# Side-chain replacements in a nanobody against Atg8

The target was autophagy-related protein 8 (Atg8) from Dictyostelium discoideum.

Target sequence: MVHVSSFKNDHPLDKRREVAERIRSKYLDRIPVIVEKAPRSDAPDIDKKKYLVPADITVGKFVYEIRKHMTKVSAEKAIYLFVNNTIPPTAALISQIYERYKDEDGFLYITYSGENTFG

Starting nanobody, numbered sequentially rather than by an antibody scheme: QVQLVESGGGLVQPGGSLRLSCAASGFTFSSHYLTWVRQAPGKGPEWIAVINKGGGTRRTDSTKGRFTISRDNAKNTLYLQMTSLKPEDTALYYCAKPGFGTWDDPKFYRGPGTQVTVSS

In silico complex, binder last:
Amino acid sequence: MVHVSSFKNDHPLDKRREVAERIRSKYLDRIPVIVEKAPRSDAPDIDKKKYLVPADITVGKFVYEIRKHMTKVSAEKAIYLFVNNTIPPTAALISQIYERYKDEDGFLYITYSGENTFG
Amino acid sequence: QVQLVESGGGLVQPGGSLRLSCAASGFTFSSHYLTWVRQAPGKGPEWIAVINKGGGTRRTDSTKGRFTISRDNAKNTLYLQMTSLKPEDTALYYCAKPGFGTWDDPKFYRGPGTQVTVSS
């Protein structure tokens, strides 16, 4: 396993599942998302990793919001999101991505990278 | 700026019905999910129903199917049809639009709410 979420390493499956179920039951209009930087990426660090994302936004809008959590990222710097090592379409809804790629624990895991290929 | 204004609350007897309305402005109403939330005295907020932009809905089990959310995109208005009301439904009801947030700051926009009181 070359790339494993640090959130998954820090928390056992049964606890992750319990938290995700609680969030989904409480916030009917949100998707619980974990955002982490890809290994060895030169992208800026992110100040928060745990998000409640409106189900009705696109991947493109999500990228726009996530960039606000990064230190000193220029407008020209490309930030690529990966879900299951694949770049999702910018026009797809986060709710559609969630249904297709949600983890067994109920979270959606998203990795971001700058210029480097995800390997 | 997002504005949400609720109306239609009041005092009603057990078993009665009410229709709550939420007038919305300051955003493209038809493009967003919207929710009804209630807060009973001494309790935290409870998200009770959500409607997506295509009209699909979800609702909490706690209301046991007695409440129906709907929308009229031509009037920028969200509705909650409440039936078979019980004393435990007494709460401040408000509509809400979700924002992008974190676990410890789950951003949302809401109105001031409309009081529903179910009492004999």

All structures and changes in binding described here were predicted by computation, and none was measured.

## Step 1. Positions 99, 103 and 108

Three replacements in the binder's CDR3 loop, G to L at position 99, W to F at position 103 and F to E at position 108, made predicted affinity far higher.

The smaller ring at 103 gave up the target's F7, V19 and I34 and gained P32. It stayed among I23, K50, Y51, L52 and F107, a largely hydrophobic target pocket, and kept its backbone hydrogen bond with K50. Binder E108 formed a salt bridge with target R30, which phenylalanine had only grazed, while position 99 lost a backbone hydrogen bond to that arginine. Pocket fit and charge pairing may both have helped, but their shares could not be separated. All three replacements were carried forward.

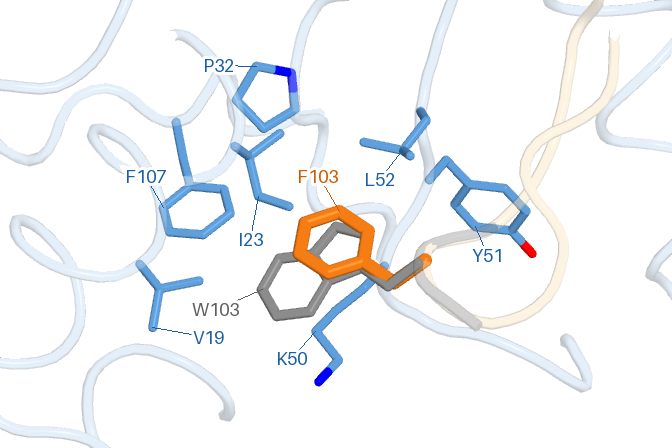
W to F at position 103, with the old side chain gray, the new one orange and target residues, including I23, P32 and L52, blue. Throughout, dashed lines are the polar contacts of just the one model drawn; the text counts only contacts that most of the models share.

## Step 2. Position 33

Predicted affinity was slightly higher after Y to W at position 33, in CDR1. Tryptophan preserved the packing against target A55 and D56 and the backbone hydrogen bond to D56, and also reached S95. The larger ring probably buried a little more surface, and it was kept.

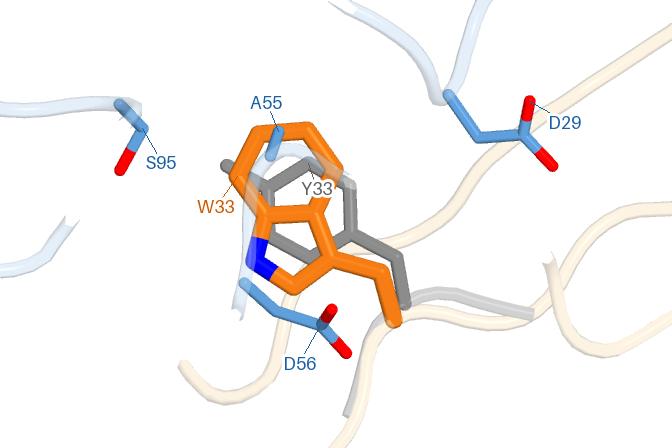
Y to W at position 33, with target A55, D56 and S95.

## Step 3. Positions 34, 103 and 108

Combining L to M at position 34, F to W at position 103 and E to Y at position 108 gave lower predicted affinity than the best design so far. Position 34 had no lasting target contact in either form. Binder W103 exchanged target P32 for V19 and I34, while Y108 traded the salt bridge for packing and hydrogen bonds with target D29 and R30. The new contacts apparently did not repay what was lost, and the set was dropped.

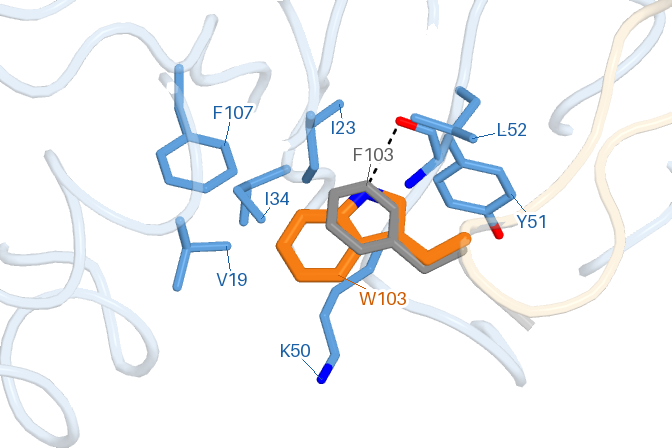
F to W at position 103, with target V19, I23 and I34.

## Step 4. Positions 33, 99 and 103

With W to S at position 33, L to G at position 99 and F to W at position 103, predicted affinity was lower. Serine retained the backbone hydrogen bond to target D56 but lacked a ring to cover A55, D56 and S95. Position 99 stayed in marginal contact, and binder W103 reached target F7 and V19 in place of P32. Lost packing at 33 may have contributed, though it was not tested alone. Nothing was retained.

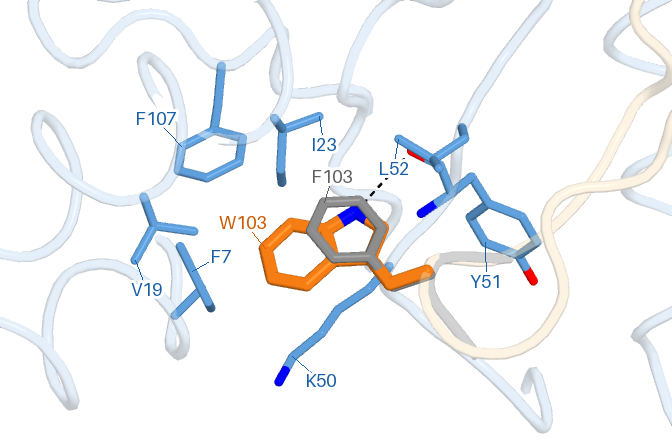
F to W at position 103, with target F7, V19 and Y51.

## Step 5. Position 103

On its own, F to W at position 103 left predicted affinity slightly lower. Tryptophan added contacts with target F7, V19 and I34 and a hydrogen bond to the Y51 backbone, but lost P32. Elsewhere, binder R58 lost its hydrogen bond to target L28. Touching more of the pocket thus brought no advantage, and phenylalanine stayed.

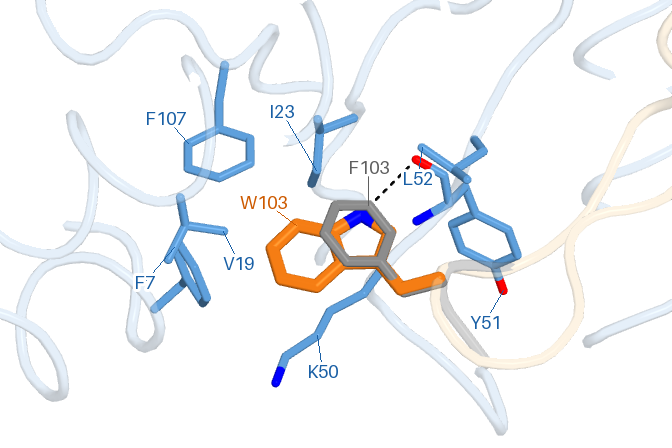
F to W at position 103, with target F7, I23 and Y51.

## Step 6. Positions 59, 103 and 107

This step made R to L at position 59, F to Y at position 103 and K to Y at position 107, and predicted affinity was far lower. Binder positions 59 and 107 interacted as before. Y103 hydrogen-bonded to target R22 but no longer rested against P32, Y51, L52 or F107. Its hydroxyl may have drawn the ring out of the hydrophobic pocket toward a polar partner. The variant was discarded.

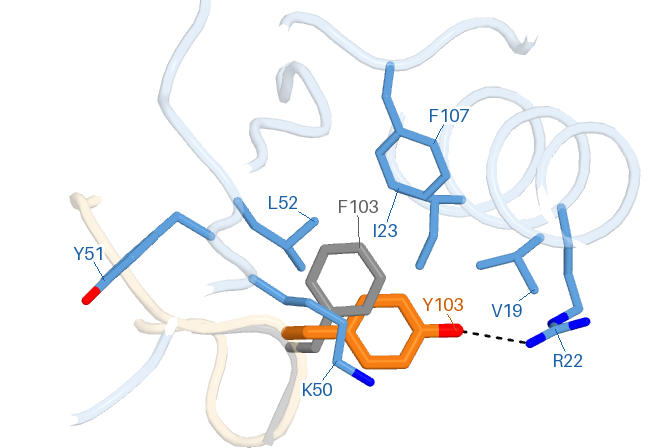
F to Y at position 103, with target V19, R22 and I23.

## Step 7. Positions 53, 101 and 103

Together, K to W at position 53, G to L at position 101 and F to Q at position 103 produced much lower predicted affinity. The polar Q103 left the pocket for target D47, K48, Y51 and H69. Both backbone pairings, binder 101 with target L52 and binder 103 with target K50, disappeared. New packing, by W53 on target L93 and Q96 and by L101 around target V53 and F62, seemingly could not offset a displaced loop. None of the three was kept.

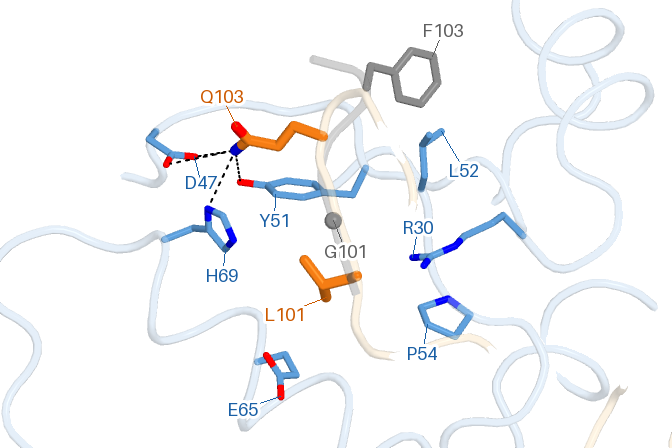
F to Q at position 103 and G to L at position 101, with target D47, Y51, L52 and H69.

## Step 8. Positions 31, 33 and 103

After S to D at position 31, W to S at position 33 and F to W at position 103, predicted affinity was about the same. Position 31 still only brushed target D56, S33 again lost the ring's packing, and W103 lay against just target V19, I23 and K50. The contacts did not explain why these losses were tolerated when similar ones in step 4 were not. The best design so far stood.

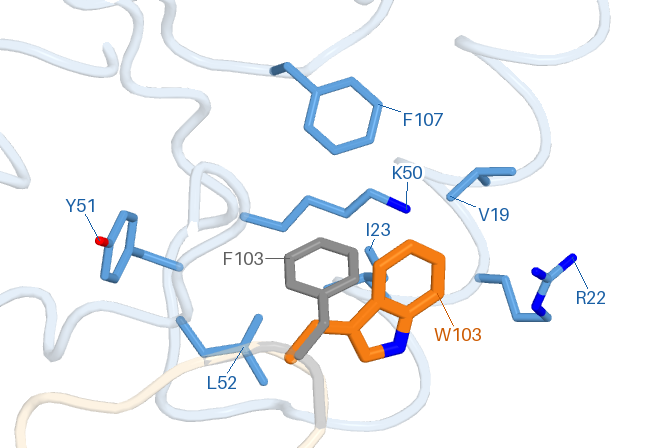
F to W at position 103, with target V19, I23 and K50.

## Step 9. Positions 53, 99 and 108

The replacements K to S at position 53, L to G at position 99 and E to F at position 108 left predicted affinity essentially unchanged. Position 53 lost a faint contact with target L93. The salt bridge to target R30 vanished, but binder G99 regained its backbone hydrogen bond to that residue, possibly in compensation. The salt bridge therefore appeared dispensable in this combination, which was not adopted.

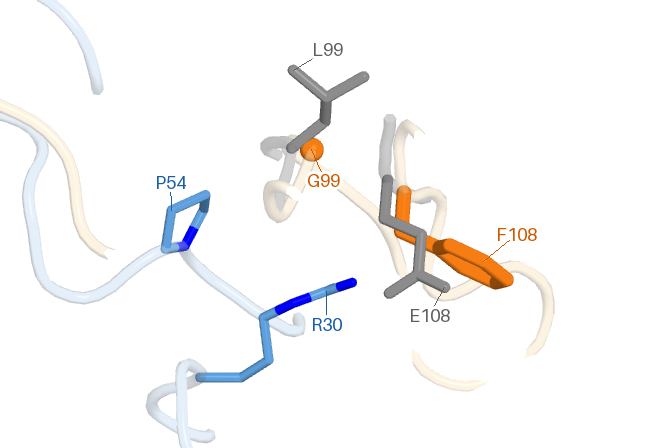
L to G at position 99 and E to F at position 108, with target R30 and P54.

## Step 10. Positions 33, 104 and 108

For W to Y at position 33, D to W at position 104 and E to Q at position 108, predicted affinity was far lower. No reliable binding arrangement emerged, so new contacts could not be read. Binder D104 and E108 had paired with target K48 and R30, and removing both charges while adding bulk at 104 may have been too disruptive. The replacements were set aside.

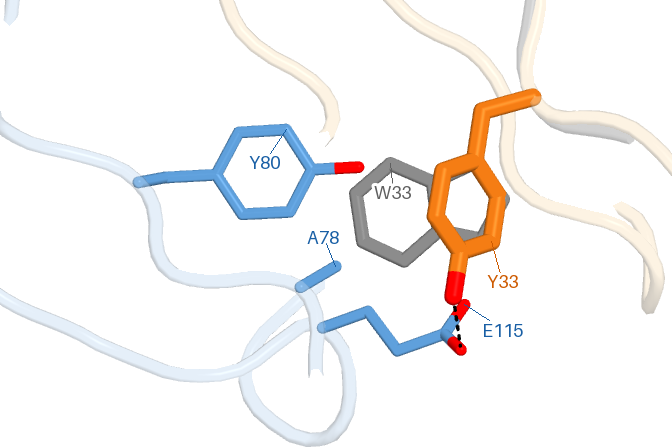
W to Y at position 33, with the old binder overlaid on the new pose and target A78, Y80 and E115 drawn.

## Step 11. Positions 32 and 98

The pair H to S at position 32 and P to A at position 98 yielded slightly higher predicted affinity. Position 32 remained at the fringe of target D56, and alanine kept proline's contacts with target R30 and P54 but not D29. Binder K97 gained a salt bridge with target D56, perhaps because smaller neighbours let the loop settle differently. Both replacements joined the best design so far.

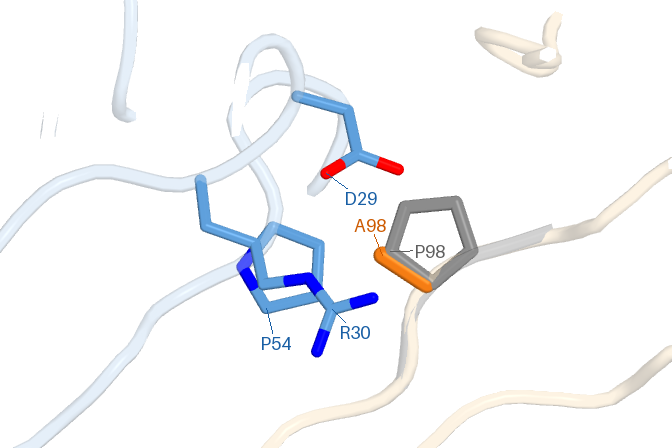
P to A at position 98, with target D29, R30 and P54.

## Step 12. Positions 32 and 58

With S to N at position 32 and R to V at position 58, predicted affinity hardly moved. N32 remained peripheral. Valine removed a positive charge near target R24 but gave up arginine's hydrogen bond and close packing with L28, and binder K97 lost its salt bridge. Relief of repulsion may have balanced these losses. Neither replacement was retained.

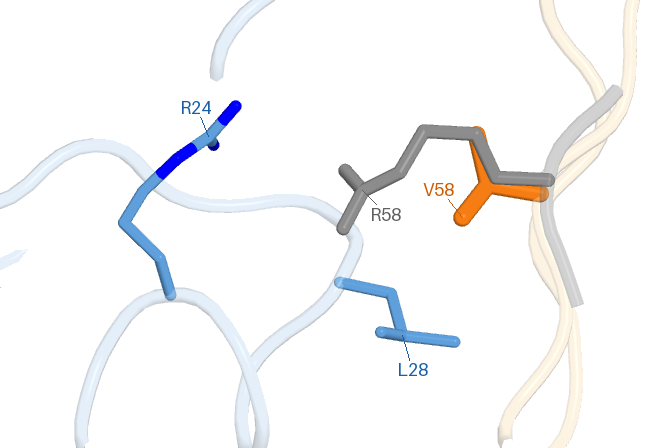
R to V at position 58, with target R24 and L28.

## Step 13. Positions 33, 58 and 98

Introducing W to H at position 33, R to D at position 58 and A to Q at position 98 drove predicted affinity far lower. H33 and Q98 hydrogen-bonded to target D29 and R30, respectively, but packing on P54, A55 and S95 was lost. D58 lacked the hydrogen bond to target L28, and framework W47 parted from target K26 and Y27. Polar bonds, which must compete with water, were probably poor substitutes for this packing. The set was rejected.

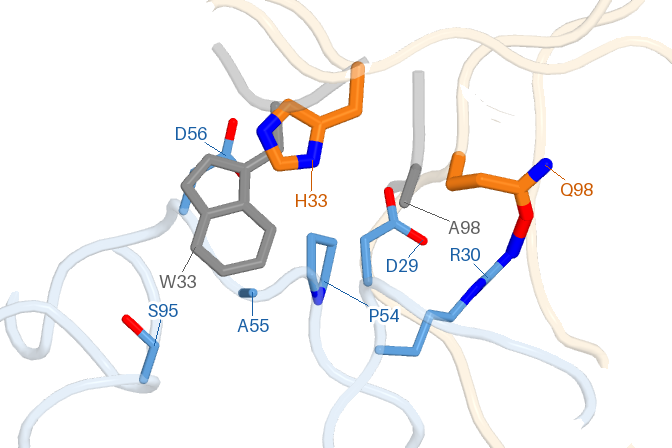
W to H at position 33 and A to Q at position 98, with target D29, R30, P54 and D56.

## Step 14. Positions 32, 35 and 100

A variant with S to D at position 32, T to K at position 35 and F to L at position 100 had far lower predicted affinity. D32 placed a negative charge beside target D56, whose salt bridge with binder K97 broke. K35 paired with target D29 but also approached the positive R30. L100 exchanged target I66 for P54. Charge repulsion was a plausible cause, although no replacement was isolated, and none was kept.

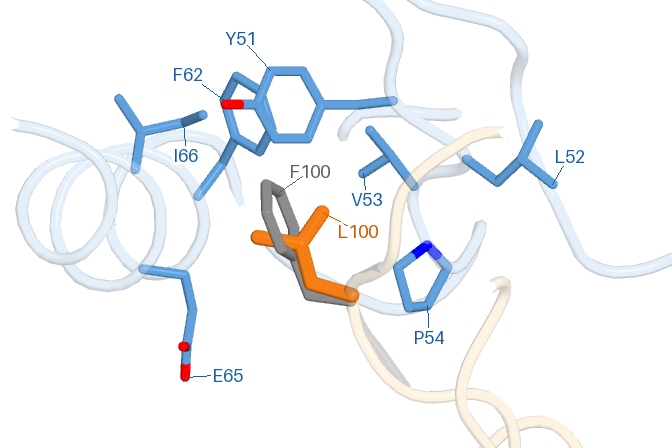
F to L at position 100, with target P54, F62 and I66.

## Step 15. Positions 53, 100 and 105

A variant with K to S at position 53, F to L at position 100 and D to N at position 105 had higher predicted affinity. Leucine again exchanged target I66 for P54 while staying against Y51, V53, F62 and E65, a mostly hydrophobic patch. Neither S53 nor N105 made persistent target contact, and binder D104 lost its salt bridge with target K48, so the contacts did not clearly explain the gain. All three were carried forward. The result suggested that the charged replacements, rather than leucine, had harmed step 14.

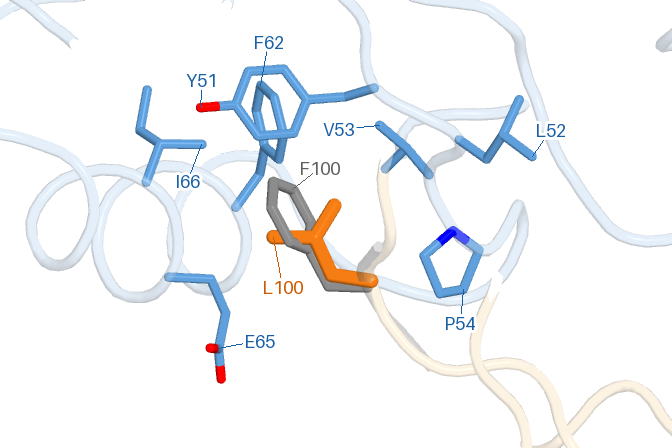
F to L at position 100, with target Y51, V53, P54 and F62.

## Step 16. Positions 33, 50 and 98

Following W to Y at position 33, V to M at position 50 and A to W at position 98, predicted affinity was much lower. Y33 lost target S95, and M50 lost valine's packing on target L28 and D29. W98 spread onto target Y27 and D29, while binder W47 and T35 lost their hold on those residues. The bulkier side chains may have crowded out existing contacts. The best design so far was unchanged.

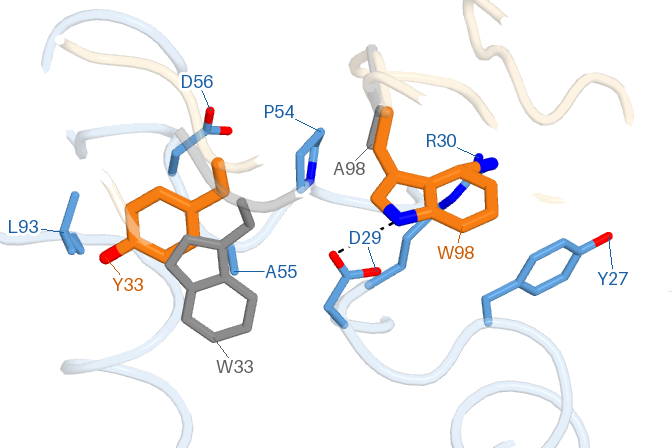
W to Y at position 33 and A to W at position 98, with target Y27, D29, R30 and D56.

## Step 17. Positions 100 and 103

Making L to F at position 100 and F to W at position 103 kept predicted affinity roughly level. F100 added target I66, W103 reached target F7, V19 and I34 instead of P32, and binder D104 recovered its salt bridge. Both sites seemed to accept larger hydrophobic residues without rewarding them, and the pair was not adopted.

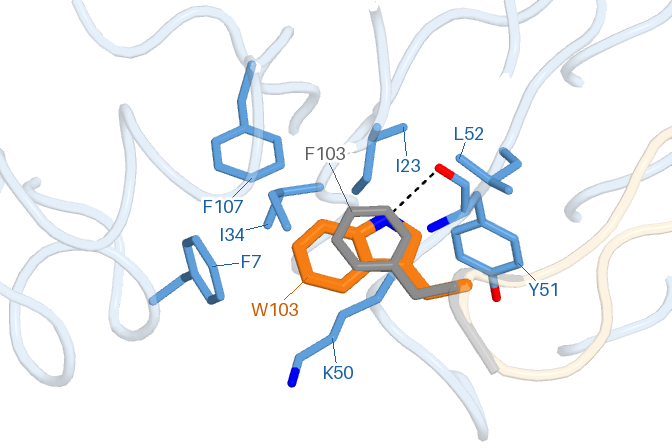
F to W at position 103, with target F7, I23 and I34.

## The resulting design and the target's preferences

The best design overall came from step 15, with far higher predicted affinity than the starting nanobody. It carried S32, W33, S53, A98, L99, L100, F103, N105 and E108, accumulated in steps 1, 2, 11 and 15.

Final sequence: QVQLVESGGGLVQPGGSLRLSCAASGFTFSSSWLTWVRQAPGKGPEWIAVINSGGGTRRTDSTKGRFTISRDNAKNTLYLQMTSLKPEDTALYYCAKALLGTFDNPKEYRGPGTQVTVSS

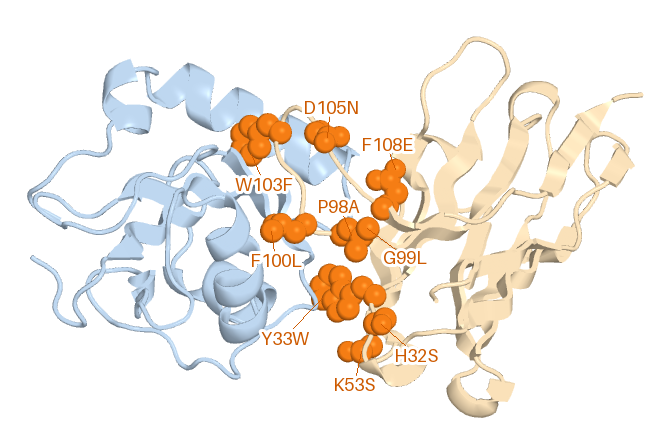
The final complex, with the target pale blue, the binder pale orange and side chains differing from the start as orange spheres.

The predictions favored two hydrophobic anchors in CDR3. Position 103, in the pocket around target I23, L52 and F107, suited phenylalanine, with tryptophan close behind. Position 100 accepted leucine or phenylalanine against target Y51, V53 and F62. Between them, binder G101 paired its backbone with target L52, alongside the pairing of binder 103 with target K50.

Around these anchors, the predictions favored tryptophan at binder position 33 and compact residues at 35, 50 and 98, which appeared to leave room for framework W47 on target Y27. Binder K97 and E108 complemented target D56 and R30, though neither salt bridge seemed essential alone.

The features to avoid were inferred from combined replacements and so remained tentative. They were tyrosine or glutamine at binder position 103, bulk at 98 or 101, like charges beside target D56 or R30, and removal of both binder acids at 104 and 108. Additional contacts did not by themselves ensure higher predicted affinity.